Tuning a nanobody against a MIP18 family-like protein

The target is a MIP18 family-like domain-containing protein from Spirochaetota.

Target sequence, possibly a single domain of the protein: MDPEIKRRIDAALSRVKEPQSELPIVDLGLIHNINVNEIEKRIRLVLGIGTWRFQCPACSAINGVLKESITRRLREEFQAEFPDFAIEIE

Starting nanobody, numbered sequentially along the chain: EVQLLESGGGEVQPGGSLRLSCAASGFTVSDYDMSWYRQAPGKQREWVSTILRNGTTMYAESVKGRFTISRDNAKNTLYLQMSSLRAEDTAVYYCAAARIDLDDYQLYEYWGQGTLVTVKP

Backbone model:
């Protein structure tokens, strides 16, 4: 990976925190993969929020709100660092 | 080399208790999200419990209040304390470790071979 791209990813990630704990989301197991395609100018983030939490109805409702909030924050920070990339969050 | 080795399974009567252990080597358990899964014969593997790197614990509804996940960082070991066991808890129990690598942003995931828990009628 291009070191400059890595630096920008790390910067964007550092500014996204879980709202209640204020811990960086990478430390909470909430991001599983980040895939960069420099030729097509696309970055794809894969979230793990719902994989092991879907077995609780109350947790599913909370996870949906948390996932939406974290998705919005991730998109904002990644678009700021990569204005010419398409940011896909799954 | 990364290894996860489960132990502590066996036969138990309904209402009984067992403690499962998962000894880890090749990595530090506190650096990973550690989980227990189980698979009953003829069924899909299901999530049981997770302890996150920050110590937060989570449980499937079917085991909440009966099972407790914990880790011992000095022994590099994950535990599952099971109590009030029921016939439906009969399964092979698997230990799993996962984390994103911050150098390549890829999920790294490791699984144990499982330990059988049988709750006899």
């Amino acid at each position: 990976m291009d070191p400059e791209i890595k630096r920008r990813i790390d910067a964007a990630l550092s500014r996204v925190k879980e709202p209640q704990s204020e811990l960086p989301i990478v430390d909470l197991g909430l991001i599983h993969n980040i895939n960069v395609n420099e030729i097509e100018k696309r970055i794809r983030l894969v979230l793990g929020i719902g994989t092991w939490r879907f077995q609780c109805p109350a947790c599913s409702a909370i996870n949906g709100v948390l996932k939406e909030s974290i998705t919005r924050r991730l998109r904002e920070e990644f678009q700021a660092e990569f204005p010419d990339f398409a940011i896909e969050i799954e | 080399e990364v290894q996860l080795l489960e132990s502590g399974g066996g036969e138990v009567q309904p209402g009984g208790s067992l403690r499962l252990s998962c000894a880890a080597s090749g990595f530090t358990v506190s650096d990973y999200d550690m989980s227990w899964y189980r698979q009953a014969p003829g069924k899909q593997r299901e999530w049981v419990s997770t302890i996150l790197r920050n110590g937060t614990t989570m449980y499937a509804e079917s085991v909440k209040g009966r099972f407790t996940i914990s880790r011992d960082n000095a022994k590099n070991t994950l535990y599952l304390q099971m109590s009030s066991l029921r016939a439906e808890d009969t399964a092979v129990y698997y230990c799993a470790a996962a984390r994103i690598d911050l150098d390549d942003y890829q999920l790294y995931e490791y699984w144990g071979q499982g330990t059988l828990v049988t709750v006899k009628p």

Every structure and binding effect described here is a computational prediction, not a measurement.

What does I100→Y + Q106→T, in the nanobody's CDR3 loop, do to the starting design?

Result: The mutant is a poorer predicted binder, so the start remains the incumbent, the best design so far. Originally, I100 rests against target I31 and H32, while Q106 hydrogen-bonds to target N33, N35 and the backbone of I34. The mutant cannot be placed reliably on the target, and neither edit can be blamed alone.

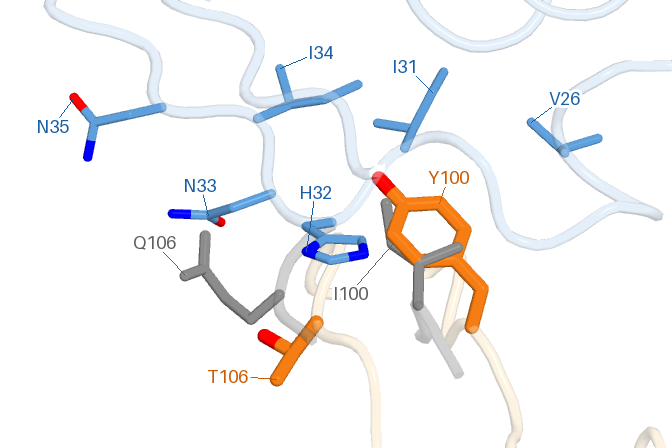
I100→Y + Q106→T near target V26 and I31 through N35, with old side chains in gray, new ones in orange and target residues in blue. These views use one predicted model apiece and draw its polar contacts as dashes; the text follows the consensus of the predictions, so the two can differ.

What about a different CDR3 pairing, I100→Y + Y105→I?

Result: This comes out behind in the prediction. The incumbent's Y105 lies among target M1, K6, I9, L13 and I34, hydrogen-bonds to D10 and the K6 backbone, and pairs its own backbone with that of I34. Isoleucine has neither the ring nor the hydroxyl, a plausible cost, but the mutant's pose is uncertain and position 100 changes too.

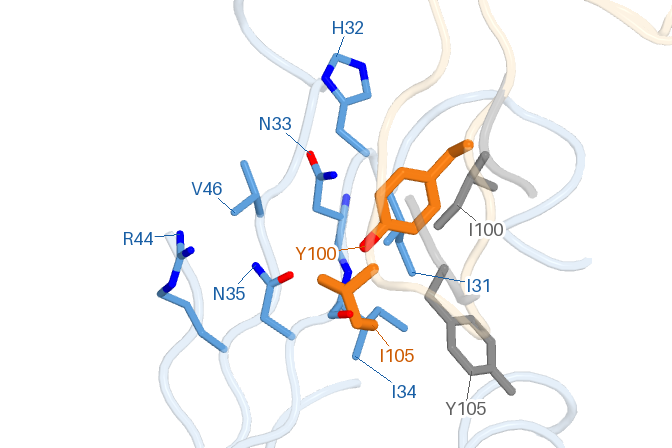
I100→Y + Y105→I laid onto the incumbent's pose, with target I31 through N35, R44 and V46.

How does D33→I in CDR1 fare?

Result: It is expected to enhance affinity and becomes the incumbent. The aspartate only grazes target L28 and G29, whereas isoleucine sits against D27, L28 and P57. Replacing a negative charge with a hydrocarbon probably suits this partly acidic, partly nonpolar patch. The pose also shifts: binder W47 and T50 reach target P57, and binder R53 forms a salt bridge with target D27, while Q106 gives up its hydrogen bonds to target N33 and N35.

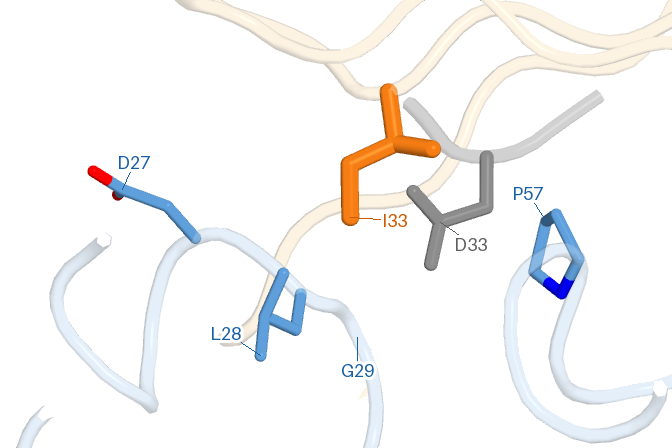
D33→I with target D27, L28, G29 and P57.

What happens with D103→E + E109→Q in CDR3?

Result: The pair is computed to be neutral, and the incumbent stays. Either acid at position 103 merely brushes target K6. E109 skims target F54, while Q109 hydrogen-bonds to the backbone of target Q55. At target P57, binder A98 takes over from W47 and T50, so gains and losses may cancel.

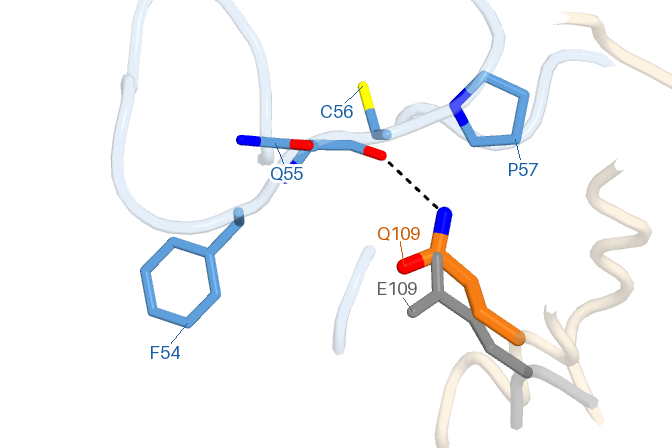
E109→Q with target F54, Q55, C56 and P57.

How do the neighboring CDR3 edits L102→V + D103→Y compare?

Result: Together they are predicted to be harmful. Position 102 keeps its backbone hydrogen bond to target K6, and position 103 still hardly meets that lysine. Binder Y105 gains a hydrogen bond to K6, but binder R53 and I100 lose their packing against target D27 and V26, respectively. Those losses may matter, though the edited sites offer no clear explanation.

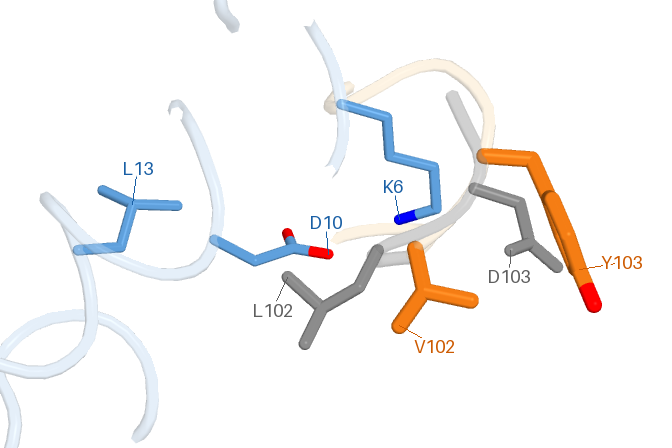
L102→V + D103→Y with target K6, D10 and L13.

What if CDR3 takes on a charge through I100→E?

Result: The edit is expected to reduce affinity. In the incumbent, I100 touches target V26 and I31, and glutamate keeps only I31. Packing against target D27 and L23 also recedes, although binder R53 gains a hydrogen bond to the V26 backbone. A carboxylate is costly to pull out of water, and these nonpolar neighbors probably offer little in return.

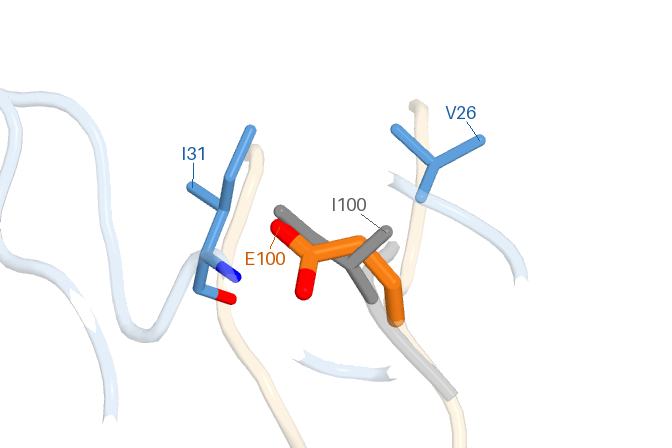
I100→E with target V26 and I31.

What comes of T50→F + Y105→E, spanning CDR2 and CDR3?

Result: The mutant is a far poorer predicted binder. The incumbent's T50 leans on target P57, and its Y105 hydrogen-bonds to target D10. Glutamate would remove the ring and bring a negative charge toward D10, while phenylalanine might crowd P57. With no trustworthy pose and simultaneous edits, both ideas remain conjecture.

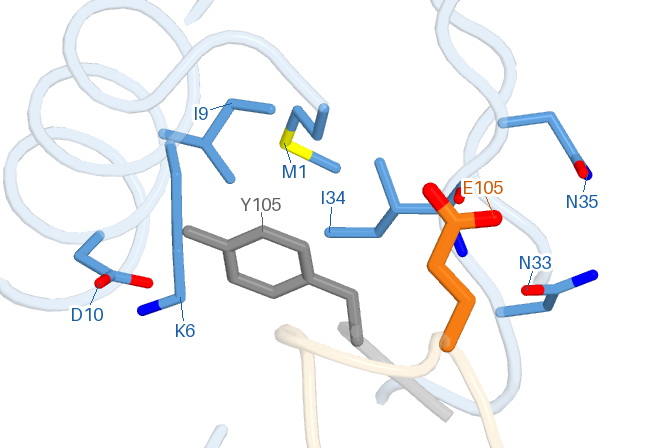
Y105→E with target M1, K6, I9, D10 and I34.

Does E109→T in CDR3 make a difference?

Result: It is predicted to be harmless, with no gain to carry forward. The glutamate's faint touch on target F54 gives way to no consistent contact, and binder I33 slips off target P57. Position 109 appears to contribute little.

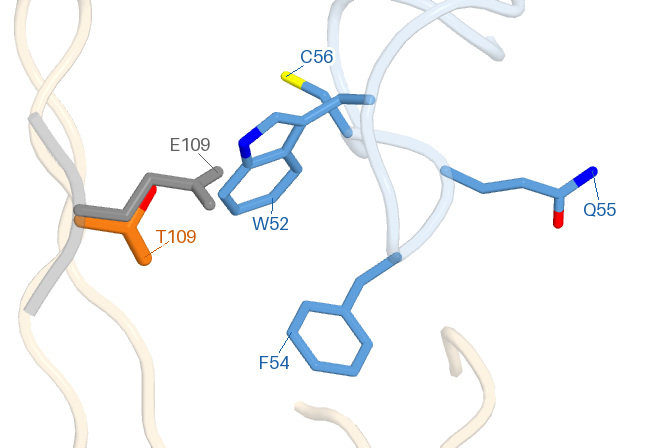
E109→T with target W52, F54, Q55 and C56.

What does Y105→F, which removes a hydroxyl from CDR3, do?

Result: It is computed to be strongly unfavorable. The mutant has no dependable pose, even though the aromatic ring remains. Because this edit stands alone, it points to the hydroxyl, whose hydrogen bonds to target D10 and the K6 backbone likely help hold the loop in place.

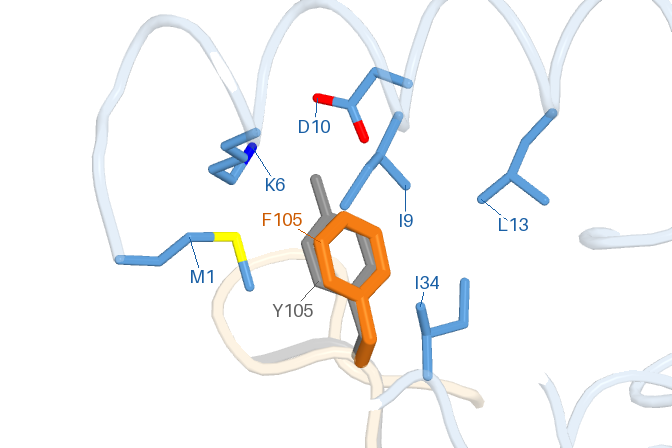
Y105→F with target M1, K6, I9, D10, L13 and I34.

How does M58→Y + E109→T, in CDR2 and CDR3, turn out?

Result: It comes out level in the prediction and is not kept. Binder M58 touches target A58 and A61, tyrosine retains only A61, and T109 again finds no stable partner. Elsewhere, binder Y37 hydrogen-bonds to the backbone of target C56 and binder L52 meets target L23, while W47 leaves target P57. This looks like an even trade.

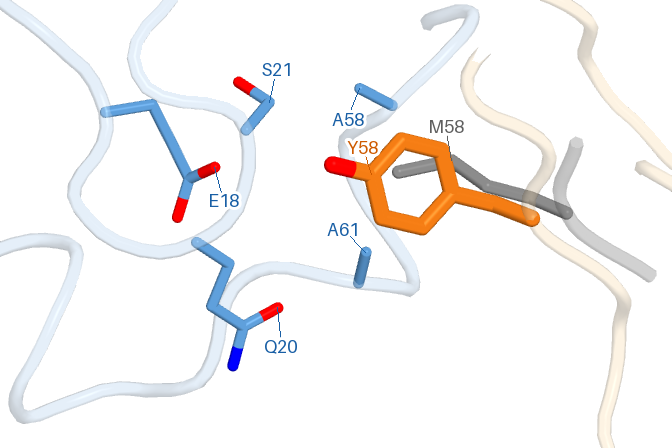
M58→Y with target E18, Q20, S21, A58 and A61.

What about a long, positive side chain in CDR2, with N54→R?

Result: Predicted binding is essentially unchanged, and the incumbent stands. Asparagine rests on target L23, while arginine just grazes D27 and forms no salt bridge. Binder R53 and I100 lose their packing against target D27 and V26, as in the L102→V + D103→Y mutant, so those losses alone seem insufficient to explain that earlier setback.

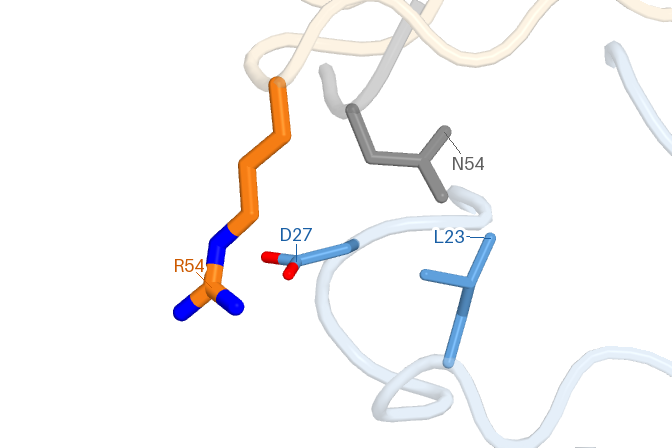
N54→R with target L23 and D27.

What is the effect of L102→F + L107→V in CDR3?

Result: The mutant comes out far behind in the prediction. In the incumbent, the L102 backbone hydrogen-bonds to target K6, and L107 both rests on target H32 and pairs with its backbone. A bulkier residue at 102 or a shorter, beta-branched one at 107 could disturb that arrangement, but the modelled complex is too uncertain to tell.

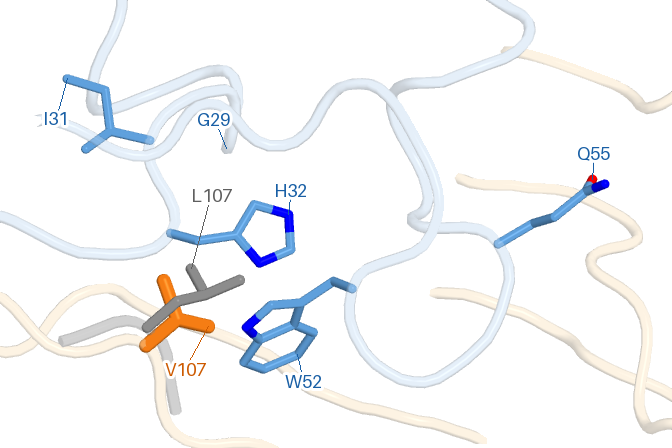
L107→V with target G29, I31, H32, W52 and Q55.

How does the conservative CDR3 edit I100→V fare?

Result: It is predicted to be harmful. Valine is a carbon shorter and scarcely reaches target V26 and I31, where isoleucine makes firm contact. Packing against target P57, D27 and A58 thins as well. Nonpolar character alone seems insufficient here, and the side chain probably needs reach too.

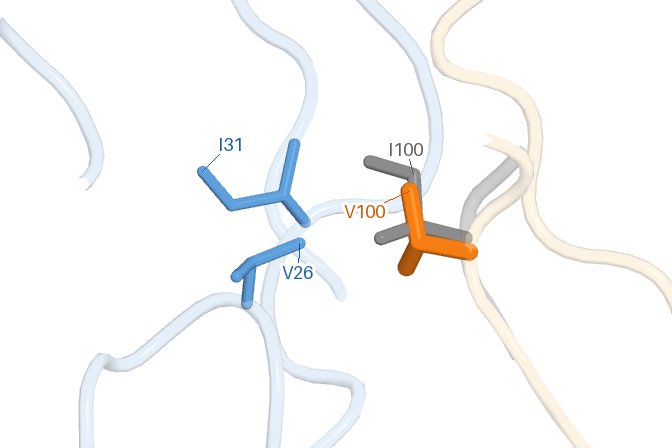
I100→V with target V26 and I31.

Does adding a methyl group in CDR1, with S35→T, matter?

Result: The edit is computed to be neutral and is left out. Serine lies at the fringe of target P57, and threonine makes no lasting target contact, consistent with a position that does little at the interface.

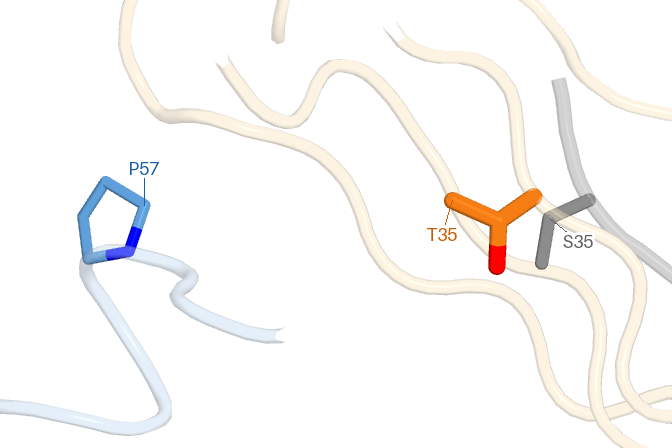
S35→T with target P57.

What happens when CDR2 and CDR3 change together in N54→S + L102→M?

Result: The mutant is a better predicted binder, and both edits join D33→I in the incumbent. Serine touches target L23 more lightly than asparagine does, and methionine preserves the backbone hydrogen bond to target K6. Some packing against target D27 and V26 disappears. The contacts do not explain the gain, and neither edit can take sole credit.

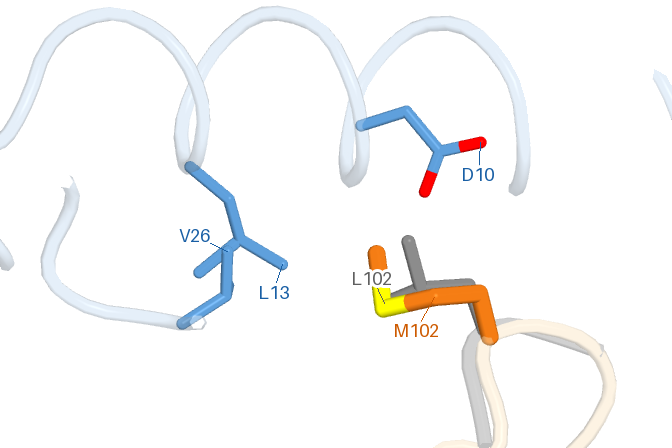
L102→M with target D10, L13 and V26.

What does an aromatic ring in CDR3 do, with I100→F?

Result: It is predicted to be helpful and is carried forward. By now I100 rests only on target I31, whereas phenylalanine spans V26, I31 and I34. Binder M102 also gains target L13, though Y105 stops packing against K6. A larger nonpolar side chain probably fills this hydrophobic patch better, which fits the poorer predictions for short valine and charged glutamate.

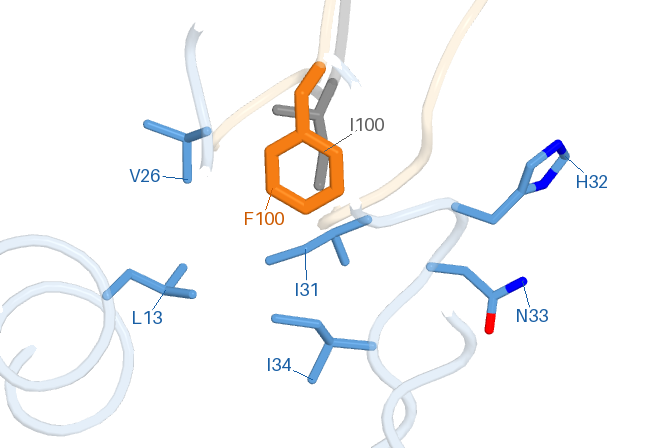
I100→F with target L13, V26 and I31 through I34.

How does Y105→F play out in this incumbent's CDR3?

Result: It is expected to reduce affinity, though less severely than before. This time the ring stays seated against target M1, K6, I9 and I34, and the backbone pairing with I34 survives. The hydrogen bonds to D10 and the K6 backbone vanish, as does contact with L13. Binder D103 gains a salt bridge to K6, while M102 loses its bond to that lysine. Even with the ring in place, the hydroxyl appears to matter.

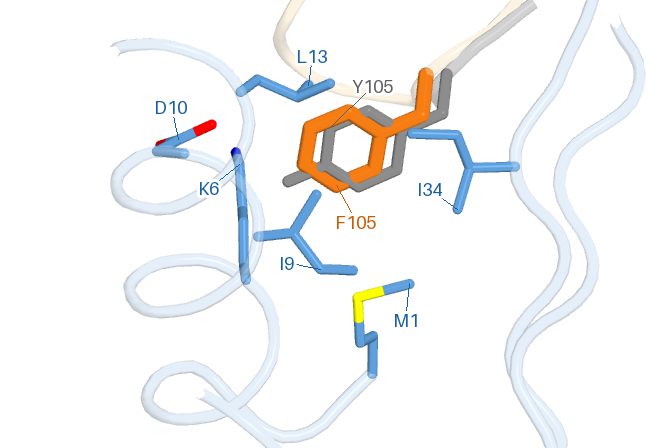
Y105→F among target M1, K6, I9, D10, L13 and I34.

What about T50→W + F100→Y, in CDR2 and CDR3?

Result: The pair is computed to be highly unfavorable. Position 50 trades target P57 for C59, and tyrosine keeps target V26 and I31 but loses I34. Binder Y37 drops its hydrogen bond to the target Q55 backbone, and M102 leaves L13. New contacts, including a salt bridge from binder E109 to target R53, evidently do not compensate. Tryptophan's bulk, a hydroxyl in a nonpolar patch, or both could be responsible.

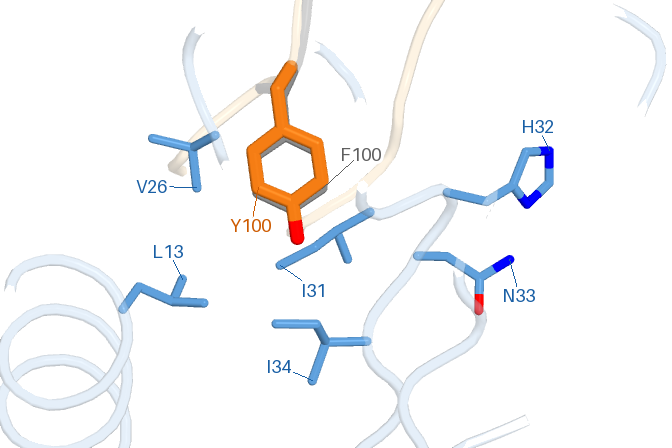
F100→Y with target L13, V26 and I31 through I34.

How does I33→H in CDR1 compare?

Result: It comes out behind in the prediction. In this incumbent, I33 only skirts target D27, L28 and G29, while histidine hydrogen-bonds to the D27 backbone. That bond may not repay the cost of taking a polar group out of water, a reading that also fits isoleucine's advantage over aspartate.

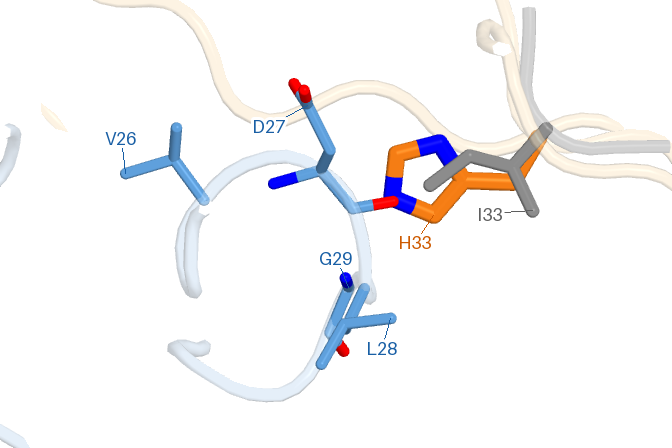
I33→H with target V26, D27, L28 and G29.

The best design overall carries D33→I + N54→S + I100→F + L102→M. It is a far better predicted binder than the start, with an interface modelled at moderate confidence.

Its sequence is: EVQLLESGGGEVQPGGSLRLSCAASGFTVSDYIMSWYRQAPGKQREWVSTILRSGTTMYAESVKGRFTISRDNAKNTLYLQMSSLRAEDTAVYYCAAARFDMDDYQLYEYWGQGTLVTVKP

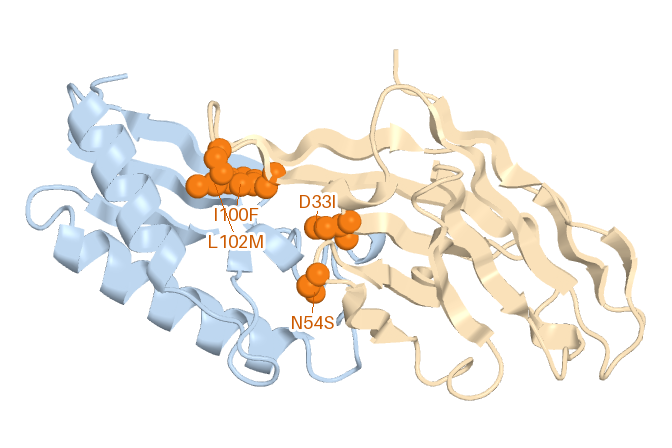
The final complex, with the target in pale blue, the binder in pale orange and side chains that differ from the start as orange spheres.

What this target wants, according to the predictions, centers on CDR3. They favor tyrosine at binder position 105, with its ring against target M1, I9, L13 and I34 and its hydroxyl available to D10 and the K6 backbone. At 100 they favor a large nonpolar side chain, with phenylalanine covering target V26, I31 and I34. The backbones of binder Y105 and L107 pair with target I34 and H32, and M102, favored in combination with S54, hydrogen-bonds through its backbone to target K6 while lying against D10 and L13.

Around that core, the predictions favor isoleucine over aspartate or histidine at binder position 33. Binder R53 supplies a positive charge for target D27, L52 meets target L28, and the small T50 meets target P57. Framework residues Y37, R45 and W111 gather around target F54. The edits tried at binder positions 35, 58 and 109 make little predicted difference.

The predictions argue against removing the Y105 hydroxyl and against putting an acid or a shorter side chain at 100. Tyrosine at 100, large aromatics at 50, L102→V + D103→Y and L102→F + L107→V also deserve caution, although the evidence for these comes only from paired edits.